Changing a minibinder against a glucose-subfamily PTS IIA component

The target was the IIA component of a glucose-subfamily PTS system from Thermoanaerobacteraceae.

Target sequence: MFNIFKKKTDKLLIKAPVDGDVVEIVDVPDEVFAQKLIGDGVAVIPEADIFVSPVDGIVTAVFPTKHAIGIRTKEGIEVMIHVGIDTVKLNGEGFVTFVTEGDKVKVGDKLLKIERTLIKSKAKSLVSPIVVTNMDRIKEFKKMTGKATAGQTVVIEAVI

Starting binder sequence: MSDKEFFEILLEILDKLGDPEVKEIVKALTERTKDDKVRKIYVKYAKRDPIVFFYVIRIKVEN

Structure prediction before any mutation:
């Protein structure tokens, strides 16, 4: 860690939720994400089965179909992890959750396990958006693409 | 599509969720979403994933 400049700031670091390749949100094969209508962020093409929390916060939603999880940070930033595209139709098949609504989580805490082979065979894509849904709270928003390690690689840097 | 068409289509889809705030949230979304292309994308997505859609639009209209 580089400590020469330590800034007092409302800066939020969002980590990769899964090992994989981070791509631009505009390249997601779903208009609602690609046009940033759900929010702005990145997406990860997963190379592993365990998704972890990208932020410290409180779990605000674990949907009945288990394909998406919402987390709110202490700063009030709403982050959603959406596993794959068109994965709601699997109706929870291929997903095991480790958290429930109201749980306090830290970066790297397990959220869910997926069966990538099953999901890839039935869903449109494994490409998994990570978005901030309340972008009005954000003053600066920096996105990083490329190879990522779950709970370690910063993929979004947000100034609040 | 008109305000009325957009409102009524989303209300029909989202009332099935059983949340008492659906009507108020859809009304607020209708007021702030005037682009016809965006409305069509919202309707298409709401049909596919009404639960995630409602979760997100609640955040948008309340923030």

All structures and binding effects described here were computed, and experiments would be needed to confirm them.

The first design carried Tyr45Phe. Tyr45, in helix 3 of the binder, lay against the target's Val32 and Ile38. When the change was introduced, the predicted complex was far weaker than that of the parent, meaning the best design so far. The variant could not be placed reliably on the target, so no contacts explained why removing a hydroxyl cost so much here. The starting design remained the parent.

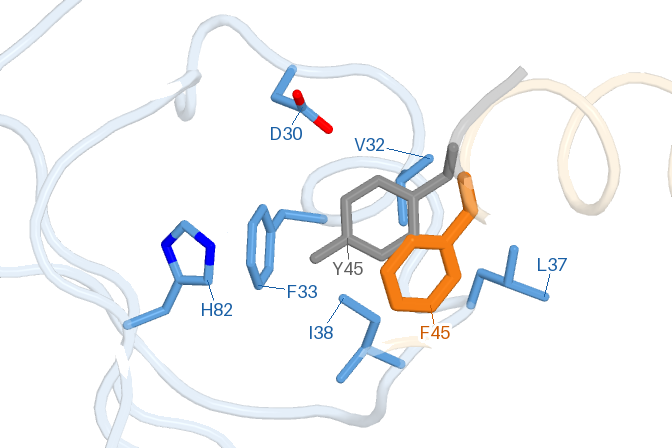
Tyr45Phe, with the old side chain in gray, the new one in orange, and target residues Asp30, Val32, Phe33, Leu37, Ile38 and His82 in blue. The close-ups each come from a single predicted structure, whose polar contacts are dashed; the text goes by what most predictions agree on, which may be fewer bonds.

Val56Ile enlarged a residue in the binder's helix 4 that touched the target's Ile38 and Met80. This variant was predicted to lower affinity and was dropped. Isoleucine reached the same partners as valine, which suggested that its extra carbon added crowding without finding new surface to cover.

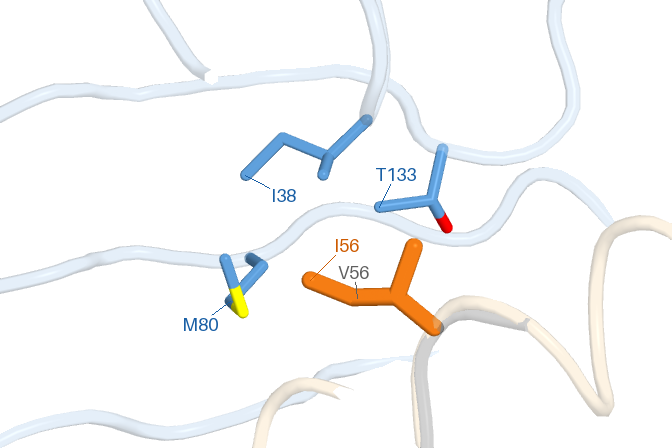
Val56Ile with target residues Ile38, Met80 and Thr133.

Asn63Lys changed the binder's last residue, which sat in a loop against the target's Asn134. The prediction was severely impaired binding, and asparagine stayed. No dependable bound arrangement emerged. A long, positively charged side chain may have been unwelcome here, but there were no contacts to check that idea against.

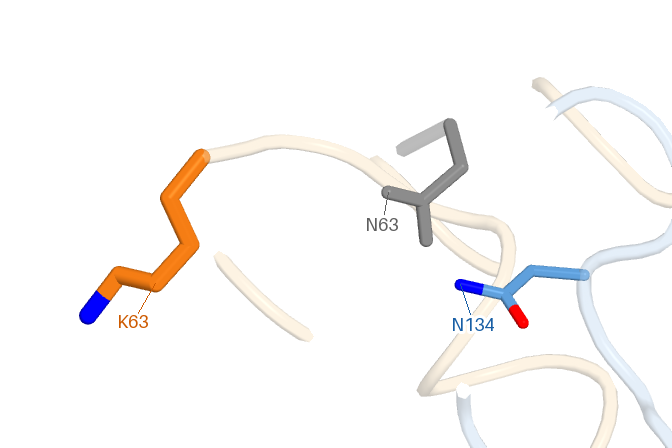
Asn63Lys, laid onto the parent's pose, with target residue Asn134.

Next came Tyr42Val, at a helix 3 position where the binder's ring rested on the target's Leu37. Its computed consequence was much worse binding, so it was discarded. Valine made no lasting contact with the target. Although hydrophobic, it was probably too short to span the distance that the ring had bridged.

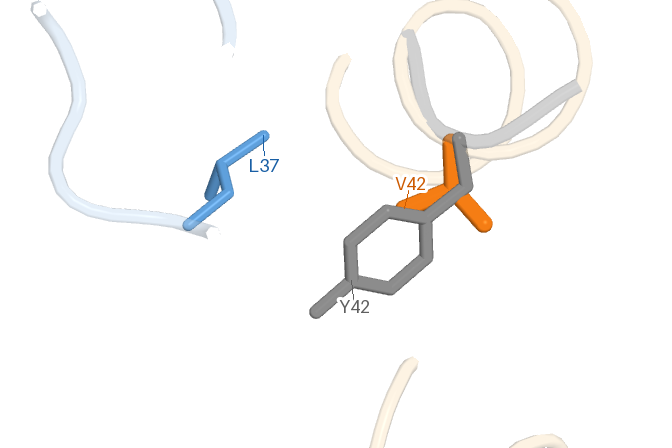
Tyr42Val with target residue Leu37.

Consider Val56Ala, which shortened the binder valine lying against the target's Ile38 and Met80. It helped predicted binding, and this design became the parent. Alanine touched only Ile38, and the binder's Lys60 lost both its contact with that residue and its hydrogen bond to the target's Leu37 backbone. These losses did not explain a gain. However, alanine outperformed valine, which outperformed isoleucine, suggesting that less bulk let helix 4 sit more comfortably.

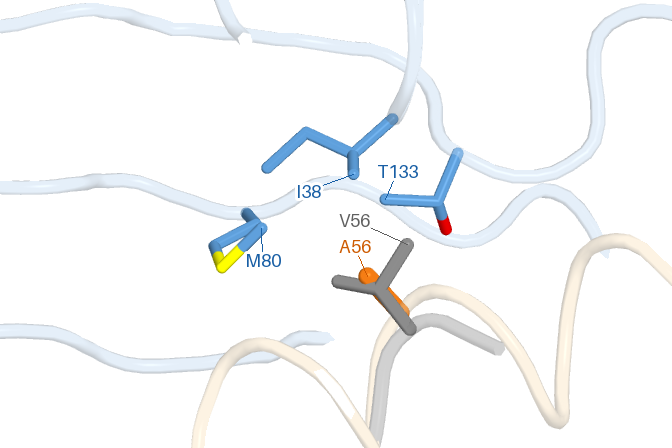
Val56Ala with target residues Ile38, Met80 and Thr133.

Lys40Arg exchanged one positive side chain for another in the binder's helix 3, where lysine had no consistent target partner. With arginine introduced, the modelled complex was about as tight as before, and the parent was kept. Arginine found no partner either, so the position probably lay outside the interface.

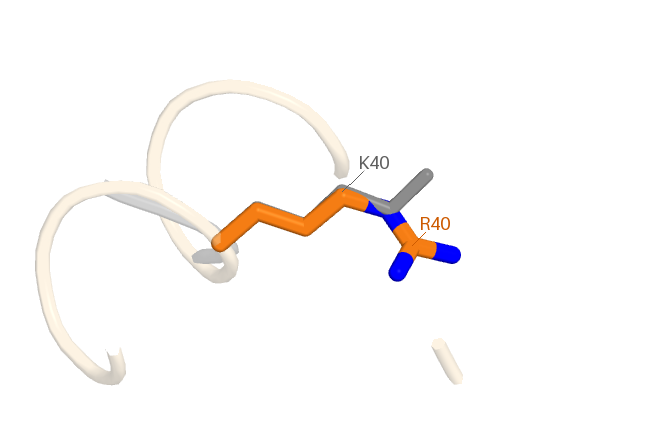
Lys40Arg, with no target residue near enough to be drawn.

Tyr55Ile replaced a tyrosine in the binder's helix 4 that hydrogen-bonded to the target's Thr60 and leaned on its Ala61 and Phe63. The variant was predicted to lower affinity sharply and was set aside. Its placement on the target was too uncertain to interpret. A short, branched side chain plausibly supplied neither the reach of the ring nor its polar tip.

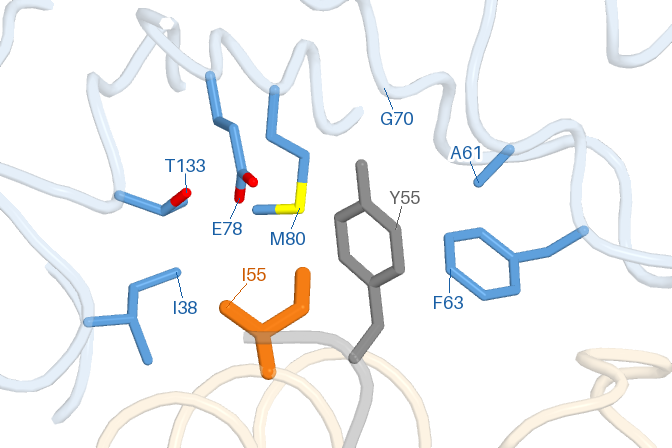
Tyr55Ile with target residues Ile38, Ala61, Phe63, Gly70, Glu78, Met80 and Thr133.

Tyr55Phe removed just the hydroxyl from the same tyrosine, the partner of the target's Thr60, Ala61 and Phe63. The calculation returned greatly impaired binding, and tyrosine stayed. Phenylalanine still met Ala61 and Phe63 but could not hydrogen-bond to Thr60. In this parent, the ring's packing apparently was not enough without that bond.

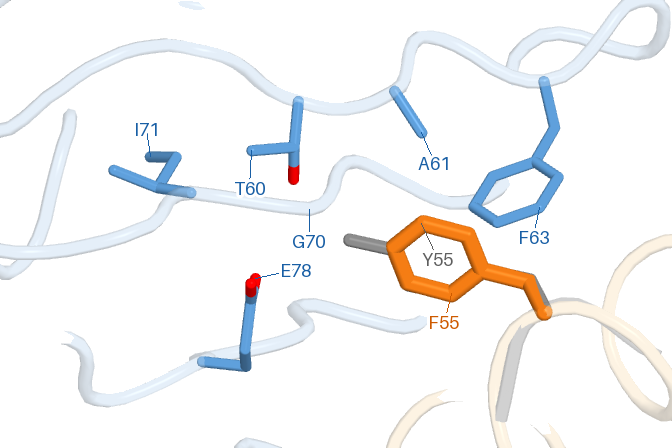
Tyr55Phe with target residues Thr60, Ala61, Phe63, Gly70, Ile71 and Glu78.

The next change was Asp49Asn, in the loop between binder helices 3 and 4, where aspartate hydrogen-bonded to the target's His67 and touched its Val88. Predicted binding worsened greatly, and the change was dropped. Asparagine kept both contacts and added a hydrogen bond to the target's His82, while the binder's Tyr45 reached the target's Asp30. The contacts therefore did not account for the loss. Perhaps a negative charge near these histidines mattered more than an added neutral hydrogen bond.

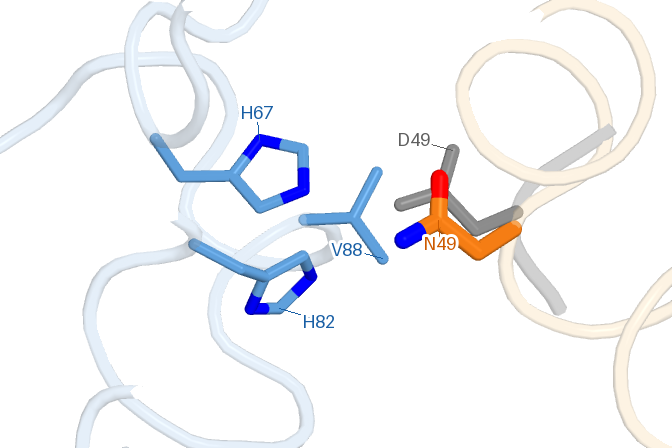
Asp49Asn with target residues His67, His82 and Val88.

Let's return to Tyr45Phe, now made in the parent carrying Ala56, where Tyr45 touched only the target's Val32. It hardly changed predicted binding and was not adopted. Phenylalanine lay against the target's Val32 and Ile38, nonpolar neighbours suited to a bare ring. The same change had been very costly in the starting design, so its effect seemed to depend on the residue at binder position 56.

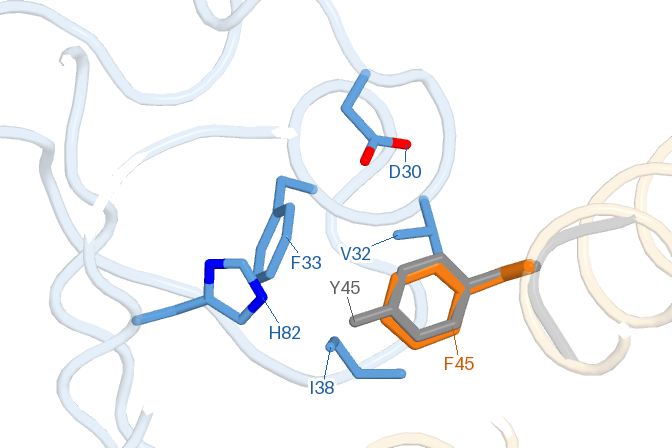
Tyr45Phe with target residues Asp30, Val32, Phe33, Ile38 and His82.

Asn63His altered the binder's terminal residue, which in this parent only grazed the target's Asn134, Asp136 and Arg137. When histidine was introduced, the complex was predicted to be about as tight, and the parent stood. Histidine just brushed Asp136, and the binder's Arg32 lost its salt bridge to that aspartate. These peripheral contacts seemed to contribute little, which left the earlier lysine result unexplained, although both the charge and the parent differed.

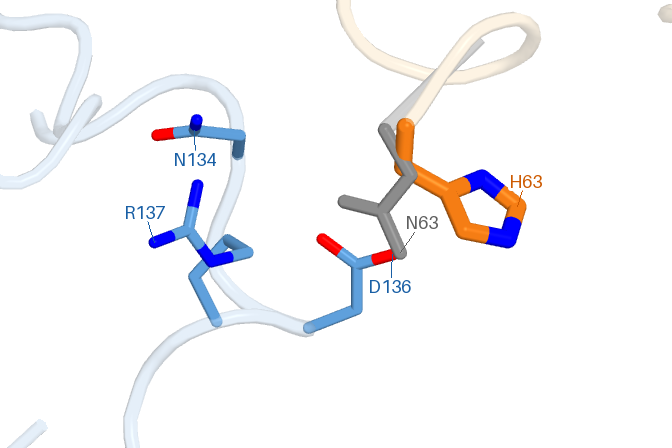
Asn63His with target residues Asn134, Asp136 and Arg137.

Tyr55Arg put a long, charged side chain in place of the binder ring that bonded to the target's Thr60 and covered its Ala61 and Phe63. The variant was predicted to roughly preserve affinity and was not carried forward. Arginine lay along all of these residues and hydrogen-bonded to both the side chain and the backbone of Thr60. Its hydrocarbon stem and polar end probably reproduced a combination that isoleucine and phenylalanine had lacked.

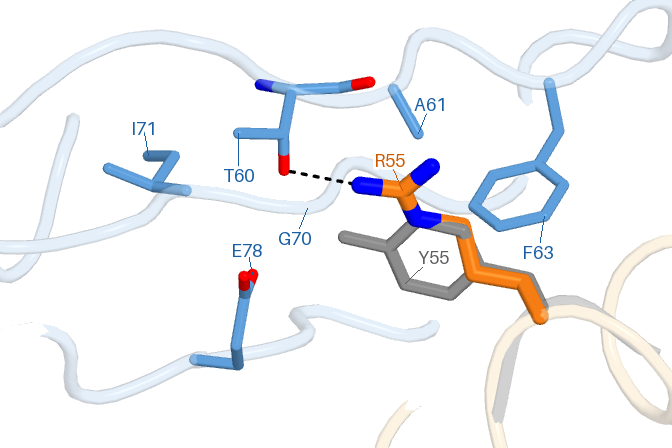
Tyr55Arg with target residues Thr60, Ala61, Phe63, Gly70, Ile71 and Glu78.

Arg32Gln neutralized the residue in binder helix 2 that formed a salt bridge with the target's Asp136. The prediction was essentially unaltered binding, and the parent was retained. Glutamine had no persistent target contact. Salt bridges at the rim of an interface often contribute little because water competes for both charges, and that may have applied here.

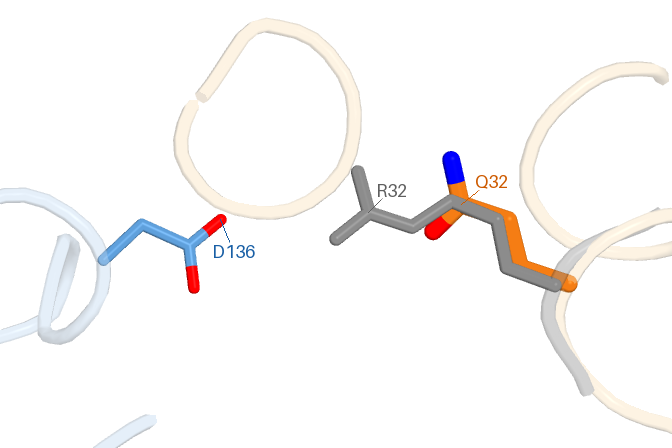
Arg32Gln with target residue Asp136.

Then came Ile51Arg, near the start of binder helix 4, where isoleucine rested on the target's Phe63 and Pro64. Computed binding improved, and this design became the parent, with Ala56 retained. Arginine kept the same partners and formed no salt bridge, while the binder's Tyr55 gained contact with the target's Gly70. The arginine stem may have covered the nonpolar patch with its charge left in water, while allowing Tyr55 to settle closer.

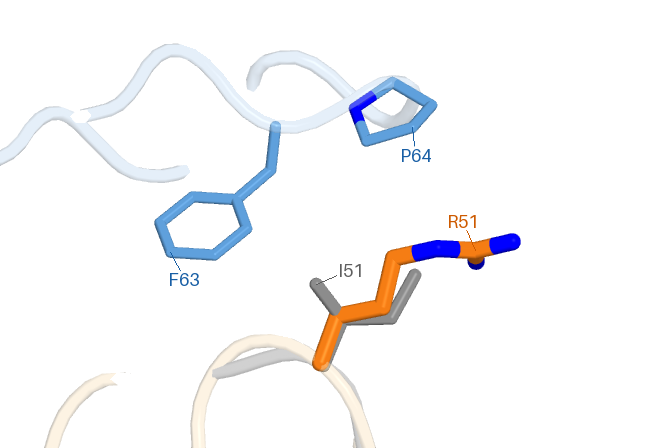
Ile51Arg with target residues Phe63 and Pro64.

Let's look at Tyr55Phe in this new parent, where tyrosine hydrogen-bonded to the target's Thr60 and nestled against its Thr60, Ala61, Phe63 and Gly70. The change left predicted binding about the same and was not kept. Phenylalanine lost the hydrogen bond but held all the packing. With Arg51 present, the ring's broader seat may have made the previously important hydroxyl dispensable.

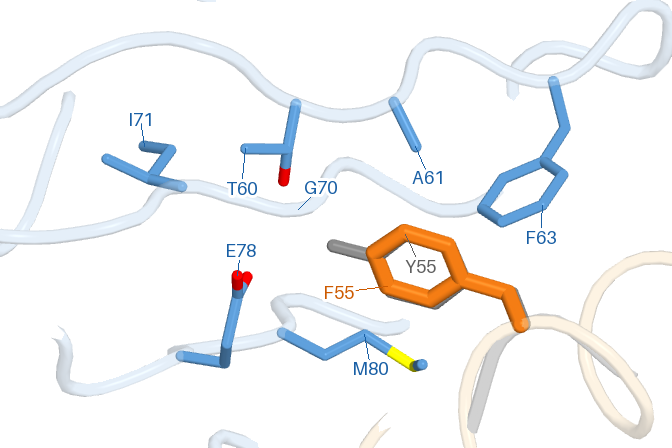
Tyr55Phe with target residues Thr60, Ala61, Phe63, Gly70, Ile71, Glu78 and Met80.

Arg51Leu put a nonpolar residue back where the binder's arginine met the target's Phe63 and Pro64. With leucine in place, the modelled complex was about equally tight, and arginine stayed. Leucine touched the same residues, although the binder's Tyr55 lost contact with the target's Gly70. Neither that contact nor the positive charge thus seemed essential. Shape may have mattered more, since leucine and arginine both lack isoleucine's branch next to the backbone.

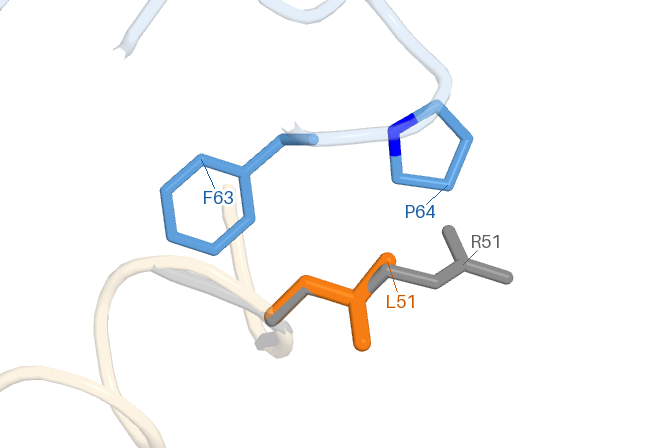
Arg51Leu with target residues Phe63 and Pro64.

Tyr45Phe was also made in the parent carrying Arg51 and Ala56, where Tyr45 contacted the target's Val32. The variant was predicted to keep about the same affinity, and the parent was unchanged. Phenylalanine again touched the target's Val32 and Ile38, supporting the idea that a plain ring sufficed once Ala56 was present.

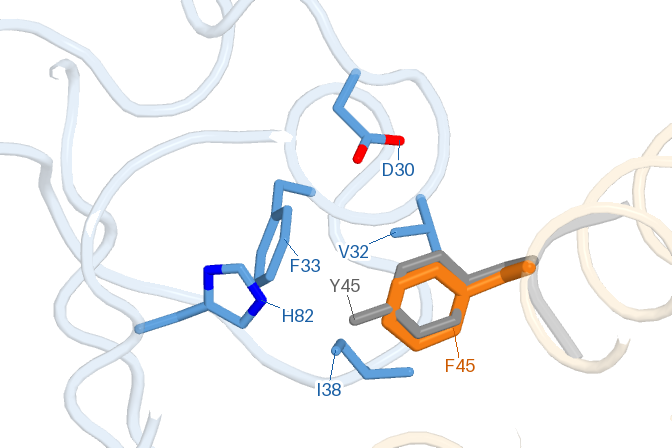
Tyr45Phe with target residues Asp30, Val32, Phe33, Ile38 and His82.

The best design overall was Ile51Arg+Val56Ala. It was predicted to bind better than the starting design, and its interface was modelled with confidence.

Final binder sequence: MSDKEFFEILLEILDKLGDPEVKEIVKALTERTKDDKVRKIYVKYAKRDPRVFFYAIRIKVEN

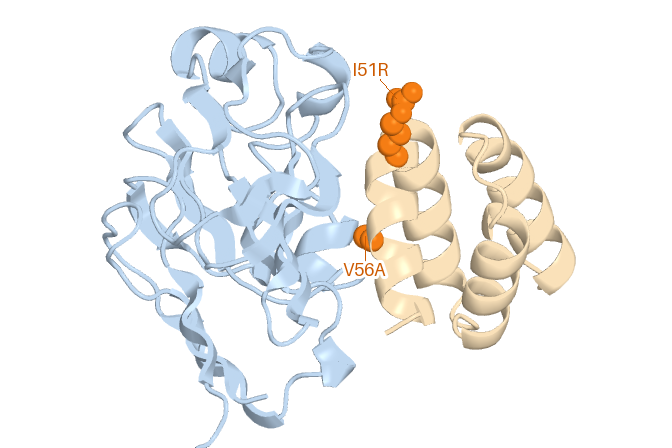
The whole final complex, with the target in pale blue, the binder in pale orange, and the side chains changed by Ile51Arg+Val56Ala as orange spheres.

Taken together, the predictions favored a binder that covered the target's nonpolar surface with helices 3 and 4. In helix 3, Val38, Ile41, Tyr42 and Tyr45 lay over the target's Val32 and Leu37. Position 42 favored the large tyrosine, which in the final design also hydrogen-bonded to the Leu37 backbone. Beside this patch, the binder's Arg48 formed salt bridges with the target's Asp30 and Asp86, and binder position 49 favored a negative aspartate by the target's His67. In helix 4, Val52 met the target's Phe63 and Met80, and Ile59 met its Glu78, Thr133 and Asn134. Binder positions 38, 41, 48, 52 and 59 were never varied, so their roles rested on modelled contacts alone.

Elsewhere in helix 4, the predictions favored a small alanine at 56, arginine or leucine at 51, and a side chain at 55 with both reach and a polar tip, such as tyrosine or arginine. They argued against extra bulk at 56, short branched residues at 42 or 55, asparagine at 49 and lysine at 63. Phenylalanine was tolerated at 45 only after Val56Ala and at 55 only after Ile51Arg, so tyrosine was the more dependable choice at both.